Biochemist: A lone tyrosine sits in a loop at the binding site of our target, a DUF4258 domain-containing protein from Pseudomonadota.

The target sequence is: MDRGFRKVRRDLINALQSGNYLHAARGSIEVKNLLATGEVSAGQLIEVIGACKGTDHHCSAHHSVPDLAVHVLKKAGWYIKFYFIEPETWFISVHR

The starting antibody Fv is: VH: QITLKESGPTLVKPTQTLTLTCTVSGFSRTLRAVHWIRQPPGKALEWLGVIFRDGNTIYNAAFMSRLTITKDNSKNQVVLTMNNMDPVDTATYYCARPGNKYLAFGYWGQGTLVTVSS VL: DIQMTQSPSSLSASVGDRVTITCKASQDVSRFLAWYQQKPGKAPKLLIYDSSKRATGVPDRFSGSGYGTDFTFTISSLQPEDIATYFCQQNWTNPLTFGQGTKLEIK

Predicted starting complex, target first:
């Protein structure tokens, strides 16, 4: 069941606060995931995510796993792409 | 209840490699990042780096040429390796992790003093 | 790197006194500022996170405030067991950095 944007935002922030997140493998961990490289901190990302509204959020099906929802947040030049597979939060892309 | 404990040698000679182990006990180690932090005697704490649950690492640039953090999930252990030790590296070494709902370090090991001396 | 500068570096106070320690960050760290207590020979203990929130089990006499670059830590009524070094830490930018500490003694 698709949860509302407020729950998506809360779950993402909670994952960042607790360190309970992973980075999806995408060949290499280059500039496309600045959280993984440490160039952006969890705290900085929490601030960006906290400012997001429902209009900044898009949800689509994962190309390889059709039942998996993939989320994108676009805010203040940031692009944040992620998904949830219980109990995990997985970051695909984090960049400007 | 989550506990962390550092173990390893307390005396290391200059140029030698330091290996310290952080053993994590409690609910689930595999869901949390583990940080290494040191405190030279009488000085401020220095953040060394972090290893995440997926094995990704981020190091303090000041140490990254000499520093490796690895883990063994089967033993709930995180290992710090620091090459080419120097007397200025004498410090108490801690492992630590964030609390469940905040980024600040809610859980710390007791620390282990490592002396680098001839 | 963000430098964290504390004032004062040491202070003496009597039981029951209000104690105030400040922390200044060289760059904006938003609310991502923590305060720790460290007693001799012990690991740091988290008191305050996110500038003003008390960690679980921390007595009400400990409080924090501030945002951005200027932060204050207060003990409203000093107790004998509060003898320790106190220091701030920012969680905004890697590398994570700590203040140099404030050594608190009882007169």

How are its variants compared?

Structural biologist: Structures and outcomes alike are computed, with nothing measured in a lab. Numbering is sequential along each chain. HC and LC mark the antibody's heavy and light chains, and unlabelled residues are the target's. Each trial modifies the best design so far and is judged against it.

Biochemist: What does LC N91T + LC W92Y do in CDR-L3?

Structural biologist: It is predicted to be strongly deleterious, so the start stays. LC N91 only grazes the target, while LC W92 lies against G43, Q44 and E47 and hydrogen-bonds to S41 through its backbone. The variant cannot be placed reliably, so contacts cannot explain the loss.

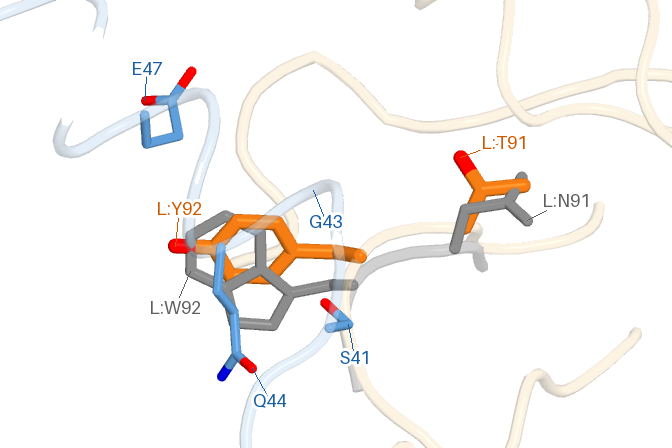
LC N91T + LC W92Y near S41, G43, Q44 and E47, with old side chains gray, new ones orange and target residues blue. Each close-up shows one of several predicted models, with close polar atoms joined by dashes; the text goes by what most predictions agree on, which may be fewer bonds.

Biochemist: And HC A33Y + HC L103I, in CDR-H1 and CDR-H3?

Structural biologist: That pair is predicted to bind better and is kept. The alanine has no stable contact, whereas tyrosine reaches S18 and G19 and hydrogen-bonds to the Q17 backbone. Isoleucine retains leucine's contact with Q17 but loses A42. The tyrosine's reach plausibly helps, though neither mutation is tested alone.

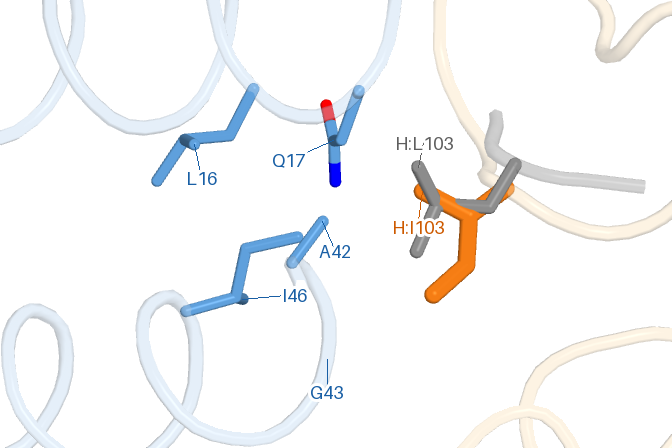
HC L103I beside Q17, A42 and I46.

Biochemist: What about HC F52Y + HC I103T?

Structural biologist: It is predicted to bind worse and is dropped. In CDR-H2, either ring at HC 52 rests against Y21. The smaller, more polar threonine only brushes L16 and Q17, so thinner packing may be the cost. Elsewhere, LC F32 gains contact with E47, and LC W92 loses a backbone hydrogen bond to Q44.

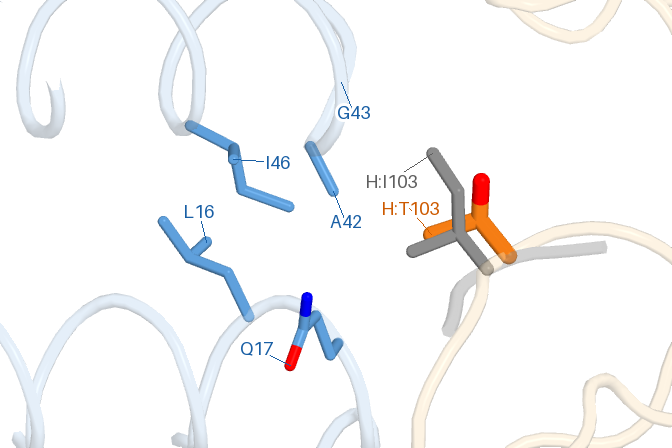
HC I103T beside L16 and Q17.

Biochemist: How does HC I103L + LC W92Y fare?

Structural biologist: It is predicted to be beneficial, and both carry forward. Leucine touches A42 again as well as Q17, perhaps because its branching fits better between those helical residues. Tyrosine preserves tryptophan's packing on G43, Q44 and E47, though the backbone bond to Q44 goes, as does HC R53's contact with L22. The credit cannot be divided.

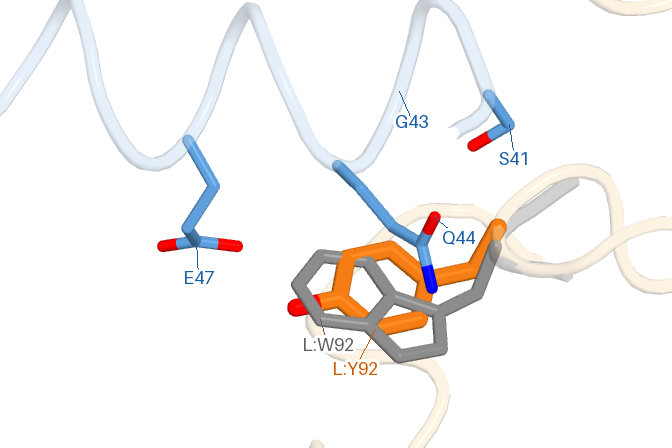
LC W92Y against G43, Q44 and E47.

Biochemist: And HC F52H alone?

Structural biologist: Predicted to bind better, it becomes the best design so far. Histidine lies against Y21 as phenylalanine does, but adds a hydrogen bond to it. A compact polar ring probably suits a tyrosine, which offers both an aromatic face and a hydroxyl.

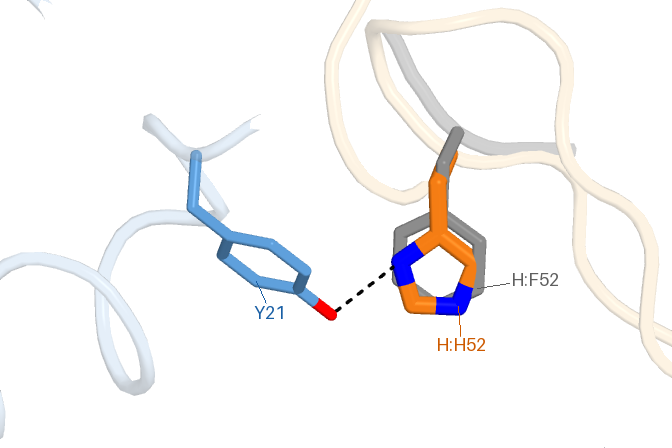
HC F52H next to Y21.

Biochemist: What about the same swap in CDR-L1, LC F32H?

Structural biologist: It is predicted to be neutral, so phenylalanine stays. Histidine keeps G43, trades I46 for E47, and hydrogen-bonds to E47 and the G43 backbone. Meanwhile E47 loses its bond with LC S30 and its packing with LC Y92, so gains and losses may cancel.

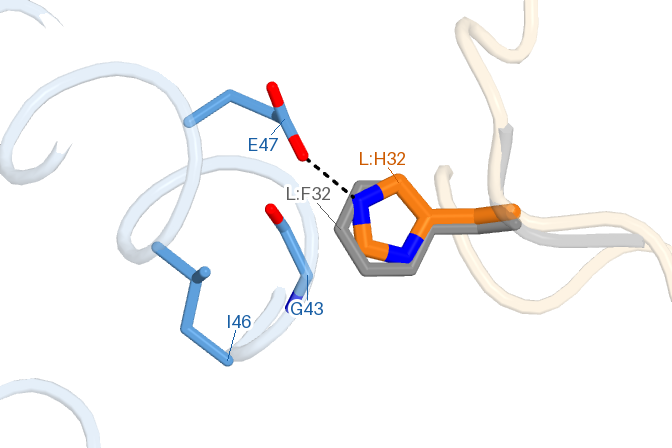
LC F32H among G43, I46 and E47.

Biochemist: What happens with HC Y33M?

Structural biologist: Predicted binding is about the same, and tyrosine is retained. Here its ring covers S18, G19 and Y21, with hydrogen bonds to Y21 and the L16 backbone. Methionine merely skims G19 and Y21, and HC R32 loses packing against N20. The contacts don't explain this tolerance.

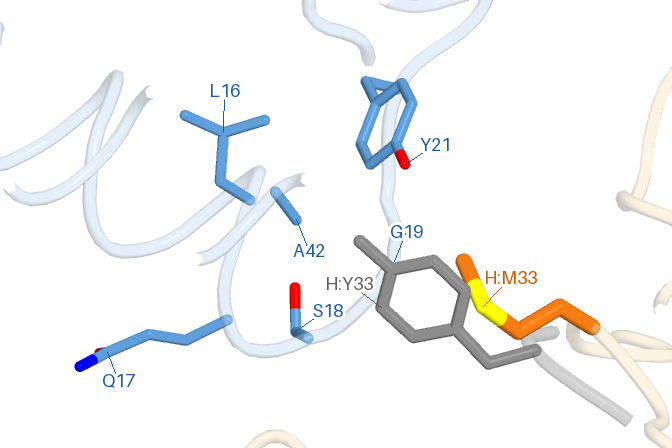
HC Y33M near L16, S18, G19 and Y21.

Biochemist: And next door, HC R32L?

Structural biologist: This too is predicted to be neutral and is set aside. Arginine lies along G19 and N20, hydrogen-bonding to N20 and the S18 backbone, while leucine makes no lasting contact. Those bonds may be worth little more than bonds to water.

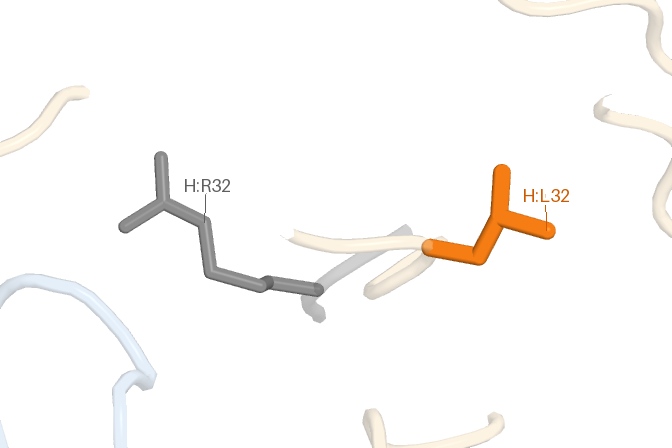
HC R32L, with the old binder laid onto the new pose.

Biochemist: What of HC R53Q + HC I58V, in CDR-H2?

Structural biologist: The prediction is neutral, so neither is kept. Glutamine holds on to L22 but gives up arginine's salt bridge with E88, and valine meets G38 as isoleucine does. New hydrogen bonds may compensate, from HC H52 to the G19 backbone and between the backbones of HC N100 and S18.

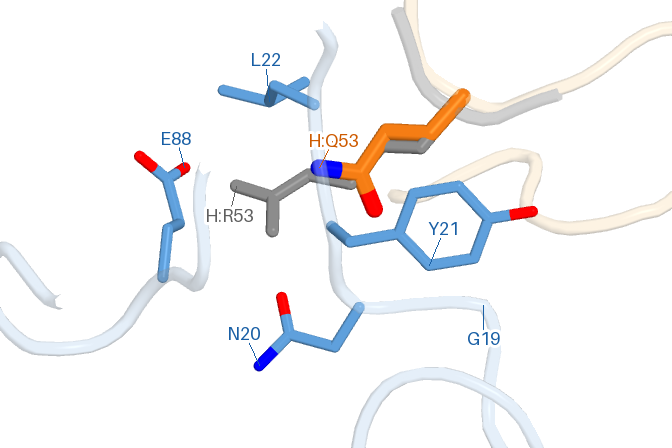
HC R53Q near L22 and E88.

Biochemist: How about HC L103R + LC N94S?

Structural biologist: It is predicted to bind far worse and is discarded. Beforehand, leucine sits against Q17 and A42, and the CDR-L3 asparagine hydrogen-bonds to the G38 backbone. The variant has no dependable modelled arrangement. Arginine may crowd a charge into leucine's space, or serine may fall short of G38.

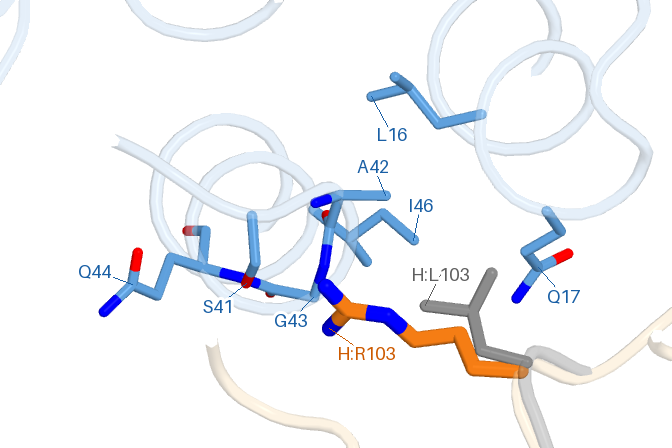
HC L103R near Q17 and A42, with the variant laid onto the earlier design's pose.

Biochemist: And HC D54F + HC G55E, in CDR-H2?

Structural biologist: Together they are predicted to be neutral and are left behind. Phenylalanine keeps aspartate's contact with L22 but cannot make its hydrogen bond to the H23 backbone. Neither residue at HC 55 steadily engages the target. A backbone bond appears between HC N100 and S18, possibly offsetting the loss.

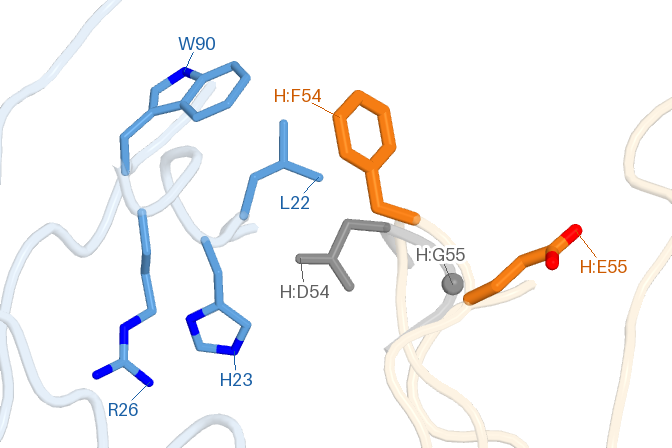
HC D54F + HC G55E near L22 and H23.

Biochemist: What does HC R53K + HC D54G do?

Structural biologist: It is predicted to be beneficial, giving a new best design so far. Lysine preserves the L22 contact and E88 salt bridge and adds a hydrogen bond to N20. Glycine loses the H23 bond and most contact with L22. Its flexibility might help lysine settle, but their effects aren't separated.

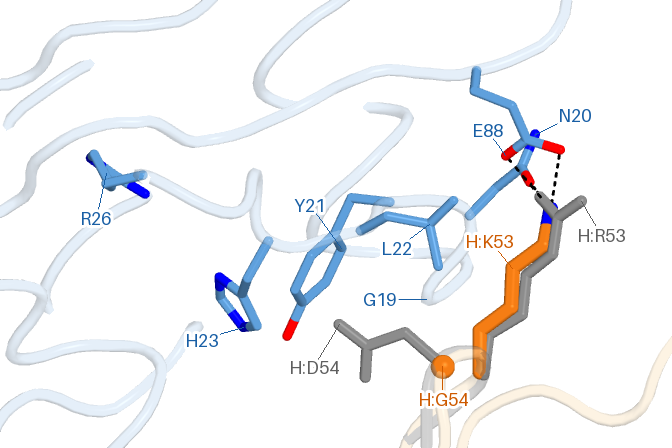
HC R53K + HC D54G near N20, L22, H23 and E88.

Biochemist: And LC N91L?

Structural biologist: Predicted binding holds level, so asparagine remains. Both side chains hardly reach S41 and G43, which probably leaves little to gain from changing polarity.

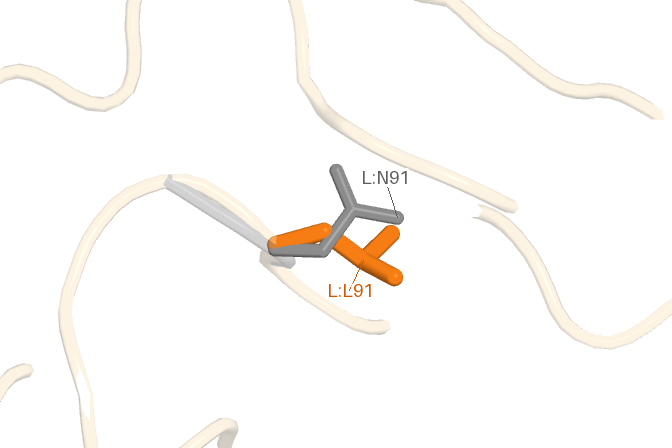
A close-up of LC N91L.

Biochemist: What comes of HC Y33R + LC Y92I?

Structural biologist: It is predicted to be strongly deleterious and is dropped. Arginine bonds to the Q17 and S18 backbones in place of L16 and Y21. Isoleucine still touches Q44 and keeps the backbone bond to S41, but loses G43 and E47. The hydrogen bonds from LC Y67 to E47 and LC T93 to Q44 also vanish, along with HC N56's packing against A36.

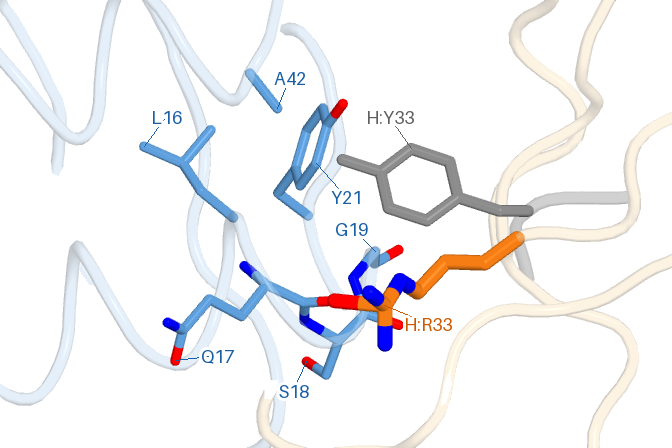
HC Y33R near Q17, S18, G19 and Y21.

Biochemist: And HC R32E + LC Y92N?

Structural biologist: This variant is predicted to bind far worse, so neither mutation stays. Glutamate only grazes the loop where arginine meets G19 and N20. Asparagine retains just the backbone bond to S41, losing the ring's packing along the helix. That loss may outweigh the new contacts, which include a salt bridge from LC R31 to E47.

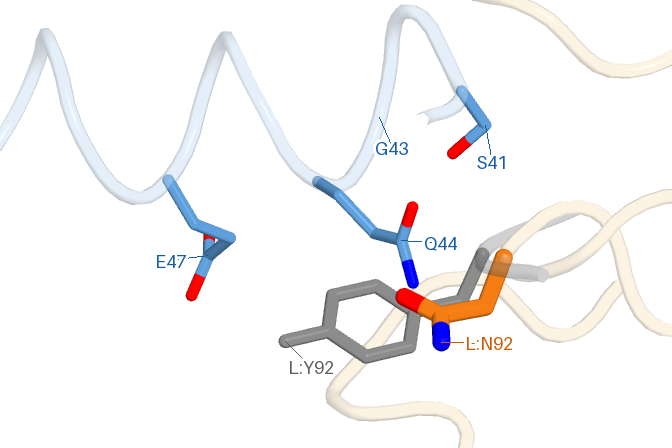
LC Y92N near S41, G43, Q44 and E47.

Biochemist: What about HC Y33R by itself?

Structural biologist: Alone it is predicted to be neutral, and tyrosine stays. Arginine gives up Y21 but touches G19 and bonds to the L16 and Q17 backbones, while HC R32 trades G19 packing for an S18 backbone bond. This points to LC Y92I as the damaging mutation in their earlier pairing.

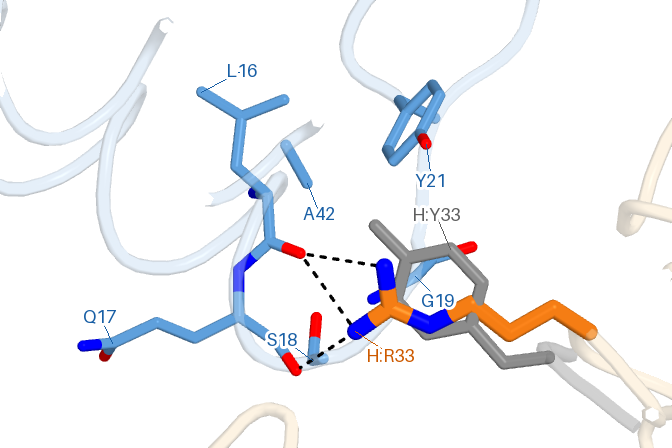
HC Y33R near L16, Q17 and G19.

Biochemist: Which design ranks highest overall?

Structural biologist: The one with HC A33Y + HC F52H + HC R53K + HC D54G + LC W92Y, which is predicted to bind far better than the start.

Its sequence is: VH: QITLKESGPTLVKPTQTLTLTCTVSGFSRTLRYVHWIRQPPGKALEWLGVIHKGGNTIYNAAFMSRLTITKDNSKNQVVLTMNNMDPVDTATYYCARPGNKYLAFGYWGQGTLVTVSS VL: DIQMTQSPSSLSASVGDRVTITCKASQDVSRFLAWYQQKPGKAPKLLIYDSSKRATGVPDRFSGSGYGTDFTFTISSLQPEDIATYFCQQNYTNPLTFGQGTKLEIK

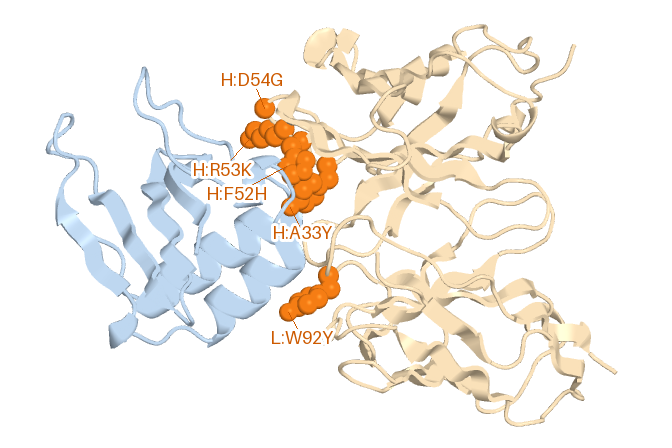
The whole final complex, with the target pale blue, the binder pale orange and side chains that differ from the start as orange spheres.

Biochemist: So what does this target want from a binder?

Structural biologist: The predictions favor an aromatic ring at LC 92 over G43, Q44 and E47, where the target's glycine probably leaves room for a flat side chain. They favor leucine at HC 103 against Q17, A42 and I46, and histidine at HC 52 against Y21. Lysine at HC 53, paired with glycine at HC 54, serves N20, L22 and E88. HC 33 accepts tyrosine, methionine or arginine, and light-chain hydrogen bonds to G38, Q44 and E47 round out the modelled interface.

They argue against non-aromatic residues at LC 92 and polar or charged ones at HC 103, though that evidence comes from paired mutations. LC N91T is also suspect, since its partner LC W92Y appears in the best design.